Engineer: The target is the PadR N-terminal domain-containing protein, a bacterial transcription regulator, with this sequence: MKSITRQEEQILLAIHNLGDEAYLITVREKIKDFTGKYFSVGTIYAPLNRLDKLGYLETYYGDANAIRGGKAKKFYRITKQGYDALAEIKEQHDMMWQGLAIPKI

The starting nanobody is: QVQLQESGGGLVQAGGSLRLSCATSTHLFDLMVHAWFRQAPGKEREFVAVLGSGTDKADYANSVKNRFTISRDNAKNTVYLQMNSLKPEDTAVYYCAARYGNYLRYDEEYYDNWGQGTQVTVSS

Predicted structure:
């Protein structure tokens, strides 16, 4: 299982939360909702392409009739391998935080 | 590797109630869709109920609507099936099934994680 970056984790979680509505624009908006920061077009394609190449995403095209006057959109769905990668990250995160006491302020 | 363990089955008289539990081992419980299926002797396995990931959205087979309720306890990583007003035709082995995703799915082929099943017997 190849390690993924924090940006790639954010992309996967955004795609999960979007369900069948995950395409470039909605993924960027969802990440902004999560983090307060916006991926530019020039910065999102590399992590998306790497996730796809690793087999953590699959792509499909929407029905053109669902998008009036527009081209069919490229949609994303997380694969089983993508969820396995997320689970590994969550496990590692939980281990790193295990037993930490958060001081009162 | 996700593991599912059902419990709570048993013998009950018609009109009675049982609650089934499905303990789920995963670090991503909130990202799983869970469903219950059942198989009566000599019959094909059939859909009973489904619960969406991270939501309270649920749906049911027509034969169990208003009698069965699917729910979750995120603190215990456990999904429940509350079965009320039980009938002899509810007698079956009940299976918990799960997969990472966020859609309600009714087809058993969607699910790639299954428990071993728990027997429910409703006497007349």
């Amino acid at each position: 299982m190849k390690s993924i970056t924090r940006q790639e984790e954010q992309i996967l979680l955004a795609i999960h939360n979007l369900g069948d509505e995950a395409y470039l624009i909605t993924v960027r908006e969802k990440i902004k909702d999560f983090t307060g920061k916006y991926f530019s077009v020039g910065t999102i394609y590399a992590p998306l392409n790497r996730l796809d190449k690793l087999g953590y995403l699959e792509t499909y095209y929407g029905d053109a009739n669902a998008i009036r006057g527009g081209k069919a959109k490229k949609f994303y769905r997380i694969t089983k391998q993508g969820y396995d990668a997320l689970a590994e990250i969550k496990e590692q995160h939980d281990m790193m935080w295990q037993g930490l006491a958060i001081p009162k302020i | 590797q996700v593991q599912l363990q059902e419990s709570g089955g048993g013998l009950v008289q018609a009109g009675g109630s049982l609650r089934l539990s499905c303990a789920t081992s995963t670090h991503l419980f909130d990202l799983m869709v869970h469903a219950w299926f059942r198989q009566a002797p000599g019959k094909e396995r059939e859909f009973v109920a489904v619960l969406g990931s991270g939501t309270d959205k649920a749906d049911y087979a027509n034969s169990v609507k208003n009698r069965f309720t699917i729910s979750r306890d995120n603190a215990k990583n456990t999904v429940y099936l509350q079965m009320n007003s039980l009938k002899p035709e509810d007698t079956a082995v009940y299976y918990c099934a799960a997969r990472y995703g966020n859609y309600l799915r009714y087809d058993e082929e969607y699910y790639d994680n299954w428990g071993q099943g728990t027997q429910v017997t409703v006497s007349s």

How does it sit?

Analyst: On a mostly helical patch. In CDR1, His27 lies against target Lys90 and Glu91, Leu28 against Leu86, Ala87 and Lys90, and Leu31 against His16 and Tyr83. In CDR3, Tyr100 meets target Tyr83, Asn102 hydrogen-bonds to the His16 backbone, and Tyr103 reaches a loop at Gly19 and Asp20. Numbering is sequential, not an antibody scheme. Every structure and binding outcome here is computed, not measured.

Engineer: Take binder leucine 31 to glutamate, with glycine 101 to alanine. Both touch target His16 and Tyr83, the glycine only faintly. How does the interaction change?

Analyst: It is predicted to weaken greatly, and no reliable pose emerges. Burying a charge or crowding the loop could each be responsible.

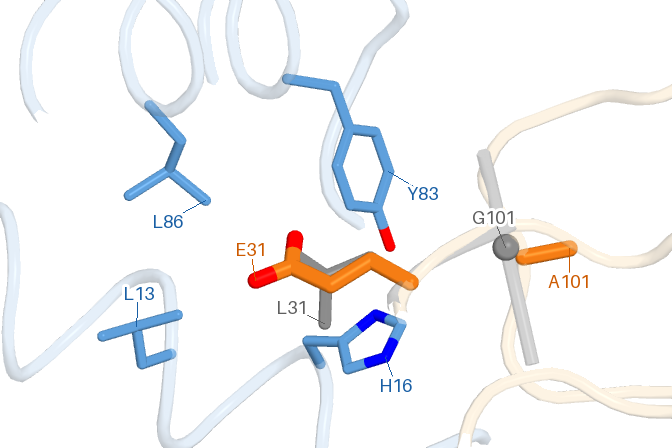
Leucine 31 to glutamate and glycine 101 to alanine, overlaid on the parent pose, with old side chains gray, new ones orange, and target Leu13, His16, Tyr83 and Leu86 blue. Throughout, dashed lines are the polar contacts of just the one model drawn; the discussion ignores those that don't recur across predictions.

Engineer: Binder Glu109 has no stable target contact. If I introduce glutamate 109 to arginine, does binding go down?

Analyst: Yes, predicted binding drops, and the pose becomes uncertain. The contacts don't explain why.

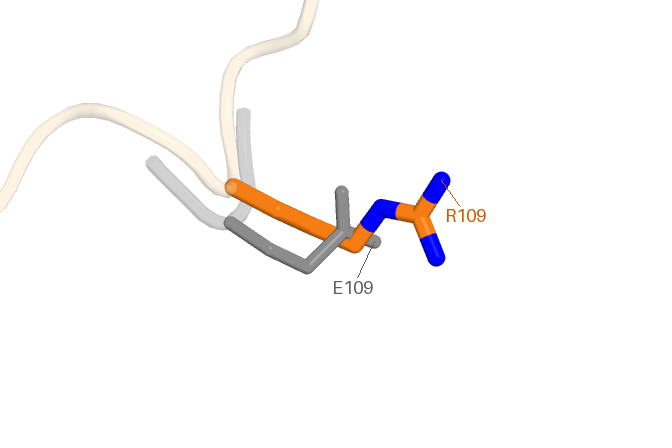
Glutamate 109 to arginine, with no target residue close enough to draw.

Engineer: Thr55, in CDR2, also lacks a lasting contact. True or false: threonine 55 to glycine binds less tightly than the parent sequence.

Analyst: False; predicted binding is roughly equal. Glycine stays off the target too, though binder Tyr103 loses Gly19. The parent sequence stands.

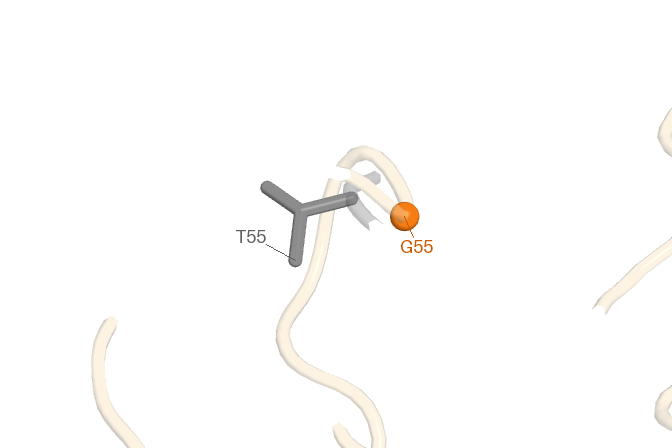
Threonine 55 to glycine, with no target residue nearby.

Engineer: Tyr103 rests on target Gly19 and Asp20, hydrogen-bonding to the latter's backbone. Does tyrosine 103 to serine make a better or worse binder?

Analyst: A better one, by prediction, and this becomes the parent sequence. Serine only grazes Asp20, so contacts don't explain the gain; perhaps a small polar group fits beside this loop more easily.

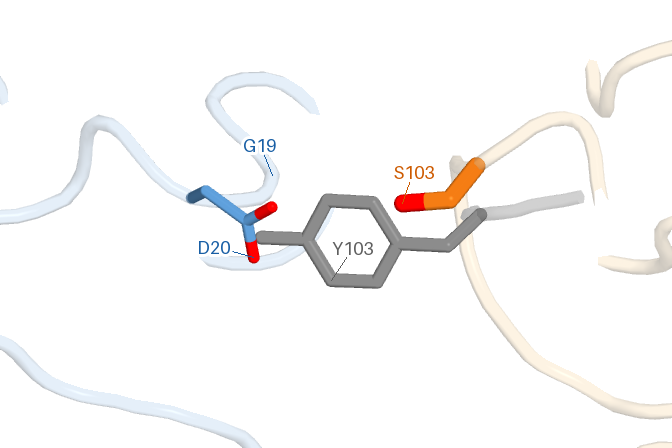
Tyrosine 103 to serine, beside target Gly19 and Asp20.

Engineer: Binder Tyr100 leans on target Tyr83. What does tyrosine 100 to leucine do to the interaction?

Analyst: The modelled interaction is diminished. Leucine still meets Tyr83, but the pose shifts. Binder Lys57 gains a salt bridge to Asp20, while Leu28 loses target Leu86, Leu31 loses Tyr83, and Asn102 loses a hydrogen bond to the Asn17 backbone. In this setting, the ring may help hold the orientation.

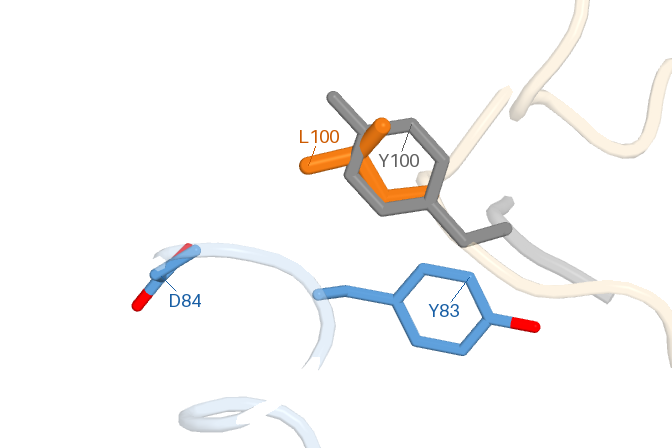
Tyrosine 100 to leucine, near target Tyr83 and Asp84.

Engineer: Tyr100 is back on target Tyr83, and Asn102 bonds to the His16 and Asn17 backbones. With tyrosine 100 to tryptophan and asparagine 102 to serine, does binding fall?

Analyst: Yes, steeply in the prediction, with no dependable pose. Tryptophan may be too bulky, or serine too short for those bonds; this candidate can't separate them.

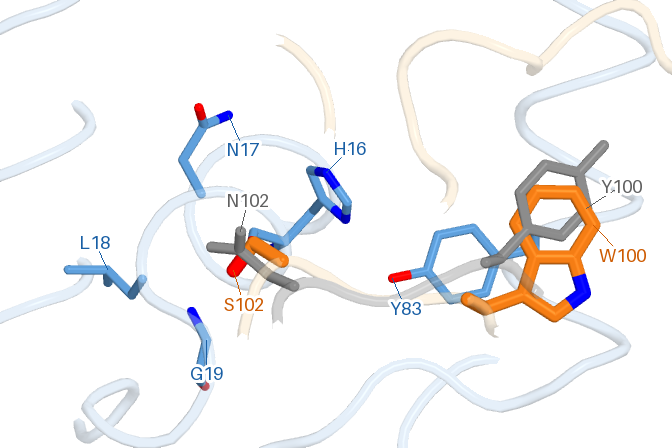
Tyrosine 100 to tryptophan and asparagine 102 to serine, near target His16, Asn17, Leu18, Gly19 and Tyr83.

Engineer: Binder Leu31 contacts target His16 and Tyr83. True or false: leucine 31 to isoleucine binds less tightly.

Analyst: True, far less tightly as modelled, and without a convincing pose. Both are hydrophobic, so shape probably matters: isoleucine branches right beside the backbone.

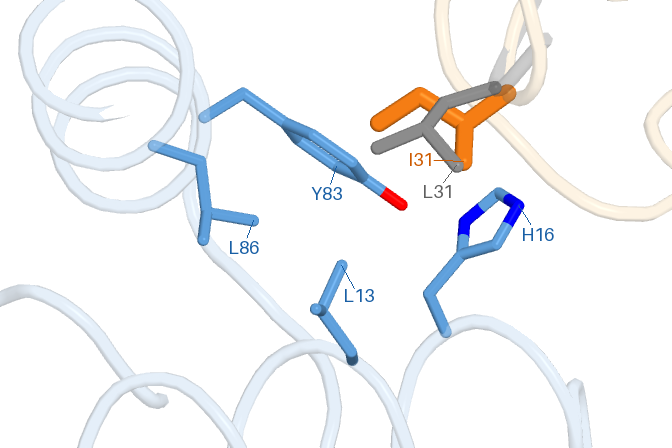
Leucine 31 to isoleucine, overlaid on the parent pose, by target Leu13, His16, Tyr83 and Leu86.

Engineer: Next, aspartate 30 to isoleucine with leucine 31 to phenylalanine. Asp30 just brushes target His16, while Leu31 sits on His16 and Tyr83. Better or worse?

Analyst: Predicted to be better, and both changes enter the parent sequence. Phe31 spans target His16, Tyr83, Leu86 and Ala87, while Ile30 has no consistent contact. Binder His27 leaves Lys90 and Glu91, Leu28 trades Leu86 for Asp84, Tyr100 gains Lys80, and Arg99 nears the like-charged target Arg77. The ring plausibly fills the patch better, though the changes come together.

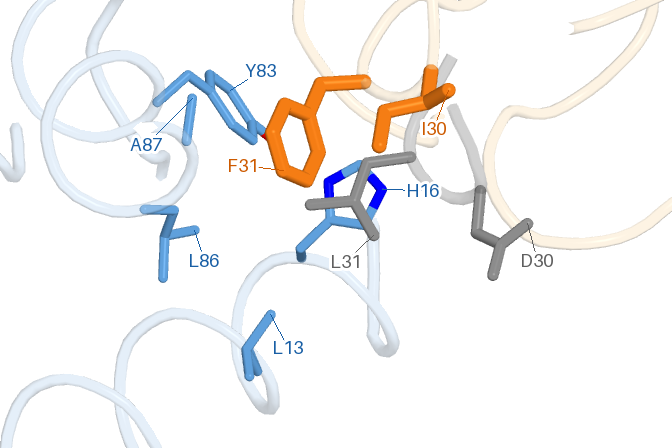
Aspartate 30 to isoleucine and leucine 31 to phenylalanine, by target Leu13, His16, Tyr83, Leu86 and Ala87.

Engineer: Tyr100 now touches target Lys80 and Tyr83. How does tyrosine 100 to leucine alter the interaction here?

Analyst: The predicted interaction is enhanced, and Leu100 joins the parent sequence. It keeps both contacts. Binder Ile30 gains Lys90, Leu28 leaves Asp84, and Arg99 moves away from Arg77, possibly easing repulsion. The same change hurt earlier; perhaps CDR1 now holds the pose well enough to make the tyrosine ring unnecessary.

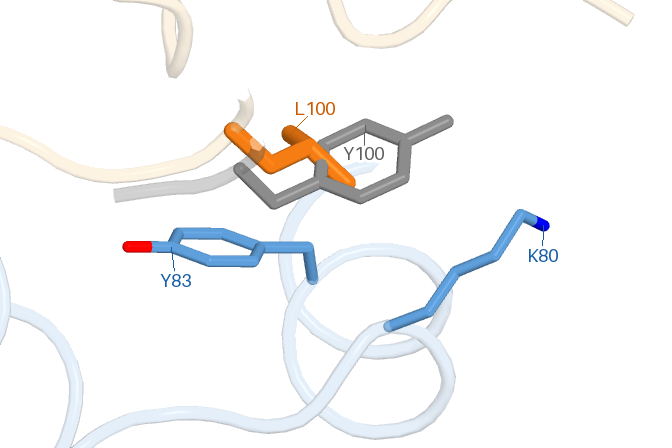
Tyrosine 100 to leucine, beside target Lys80 and Tyr83.

Engineer: Binder His34 makes no regular target contact. Does histidine 34 to phenylalanine lower binding?

Analyst: No, computed binding holds steady. Phenylalanine doesn't engage the target either, so His34 stays.

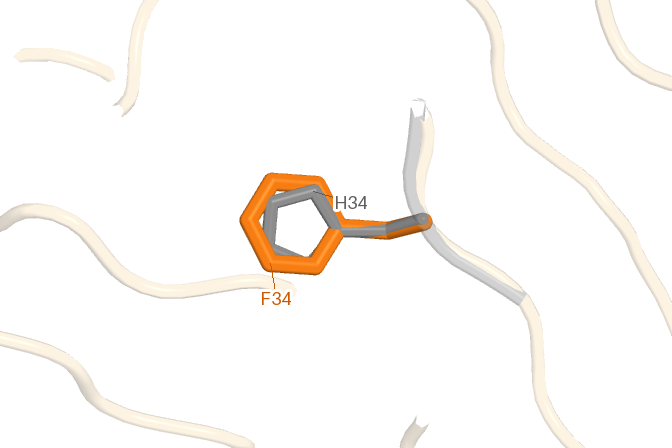
Histidine 34 to phenylalanine, with no target residue in range.

Engineer: Binder Leu104 is likewise without a stable contact. True or false: leucine 104 to asparagine weakens binding.

Analyst: False; the prediction is about level. Asparagine also stays clear of the target, which probably explains the tolerance. Leu104 remains.

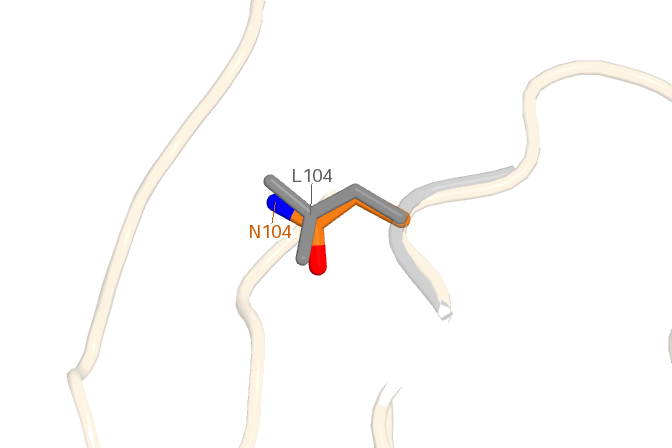
Leucine 104 to asparagine, with no target residue near enough to show.

Engineer: Asn102 nestles against target His16 and hydrogen-bonds to its backbone. Is asparagine 102 to tyrosine better or worse?

Analyst: Worse, as modelled. Tyrosine lies on His16 and Asn17 without that bond. Binder Leu100 also loses Lys80, and Ser103 loses a hydrogen bond it has by now formed with Asp20. The ring seems a poor substitute for a compact amide.

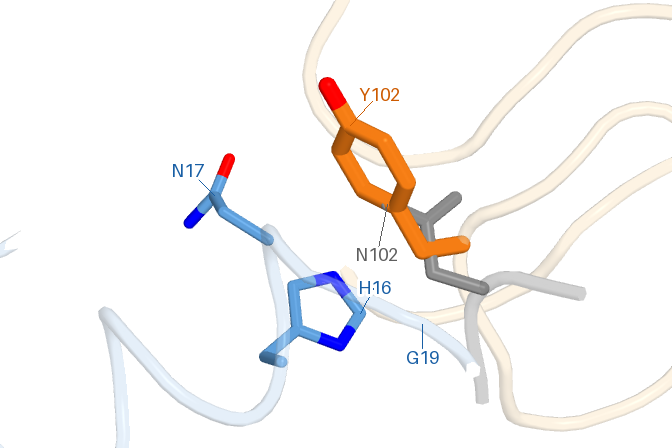
Asparagine 102 to tyrosine, near target His16, Asn17 and Gly19.

Engineer: From the same Asn102, bonded to target His16, what does asparagine 102 to leucine do?

Analyst: It greatly diminishes the predicted interaction. Leucine touches Asn17 and Gly19 instead. It is about asparagine's size, but its side chain cannot hydrogen-bond, which suggests that the polar link matters.

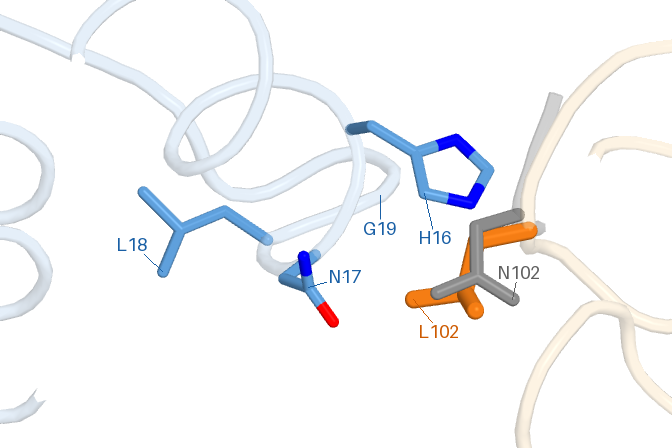
Asparagine 102 to leucine, near target His16, Asn17, Leu18 and Gly19.

Engineer: Binder Phe31 covers target His16, Tyr83, Leu86 and Ala87. If I introduce phenylalanine 31 to histidine, does binding go down?

Analyst: Yes, predicted binding drops sharply, and no trustworthy pose remains. A smaller, polar ring probably suits this largely nonpolar surface poorly.

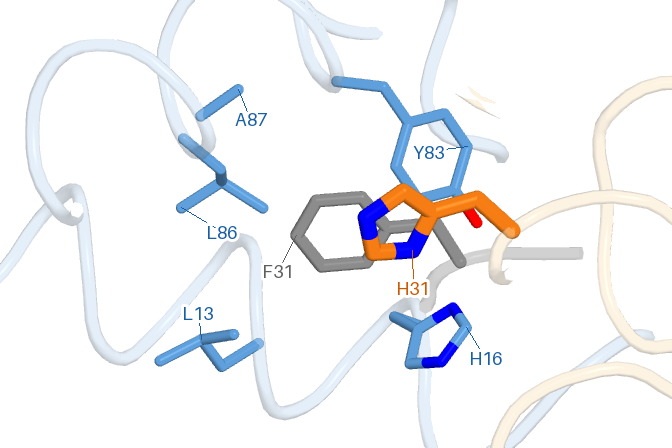
Phenylalanine 31 to histidine, by target Leu13, His16, Tyr83, Leu86 and Ala87.

Engineer: Binder Leu100 touches target Lys80 and Tyr83, and Arg105 skims Asp20. True or false: leucine 100 to valine with arginine 105 to leucine binds less tightly.

Analyst: True, much less tightly in the prediction. Val100 keeps only Tyr83, and Leu105 has no lasting contact. Shorter reach, the loss of a positive charge near Asp20, or both could explain it.

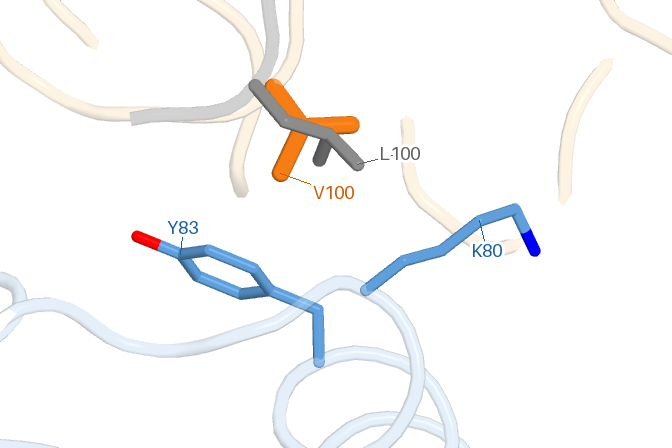
Leucine 100 to valine, beside target Lys80 and Tyr83.

Engineer: With Phe31 still on target His16, Tyr83, Leu86 and Ala87, is phenylalanine 31 to leucine, the starting residue, better or worse?

Analyst: Far worse, by prediction. Leucine keeps only His16, and the pose moves. Binder His27 swaps a hydrogen bond to Asp84 for contact with Lys90, Leu28 trades Tyr83 for Ala87, and Leu100 loses Lys80. This isolates Phe31 as important in the parent sequence, probably as its anchor.

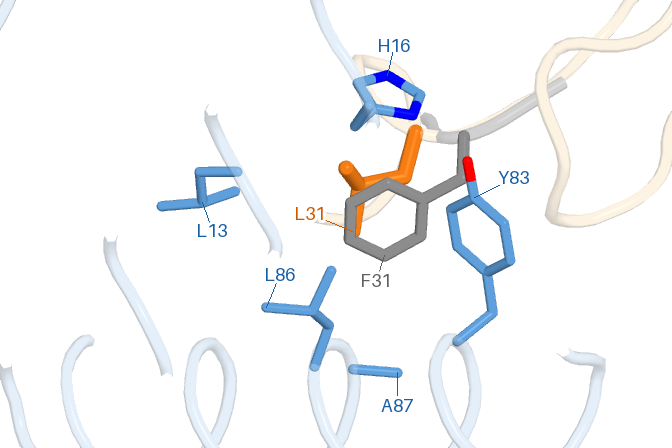
Phenylalanine 31 to leucine, by target Leu13, His16, Tyr83, Leu86 and Ala87.

Engineer: And from that same Phe31, how does phenylalanine 31 to valine alter the interaction?

Analyst: It is predicted to be greatly diminished, with no credible pose. Valine is likely too short to bridge the patch, and it branches early, like isoleucine.

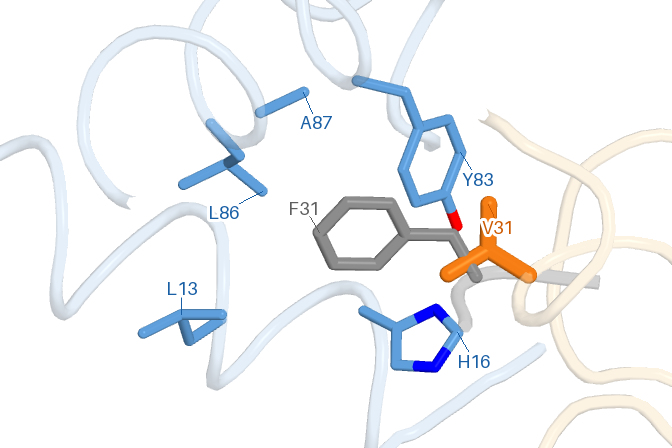
Phenylalanine 31 to valine, by target Leu13, His16, Tyr83, Leu86 and Ala87.

Engineer: Which design is best overall?

Analyst: The one carrying Ile30, Phe31, Leu100 and Ser103, predicted to bind far better than the start, with a confidently modelled interface: QVQLQESGGGLVQAGGSLRLSCATSTHLFIFMVHAWFRQAPGKEREFVAVLGSGTDKADYANSVKNRFTISRDNAKNTVYLQMNSLKPEDTAVYYCAARLGNSLRYDEEYYDNWGQGTQVTVSS

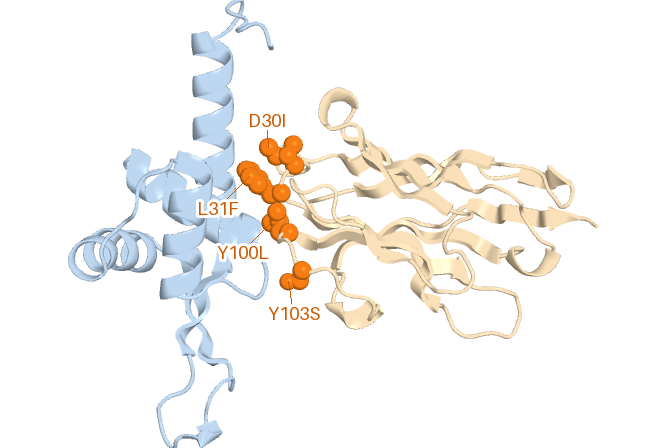
The final complex, with the target pale blue, the binder pale orange and side chains that differ from the start as orange spheres.

Engineer: So what does this target want from a binder?

Analyst: The predictions favor a large nonpolar ring at binder position 31, covering target His16, Tyr83, Leu86 and Ala87. With that in place, they favor leucine at 100, against Lys80 and Tyr83. Position 102 wants a compact amide for the His16 backbone, and serine at 103 suits Asp20. Around these, binder His27 hydrogen-bonds to Asp84 and Ser53 to His16, while Leu28 rests on Tyr83 and Ile30 on Lys90.

They argue against smaller, polar or early-branching side chains at 31, leucine or tyrosine at 102, and arginine at 109. The changes at 34, 55 and 104, away from the interface, make little predicted difference.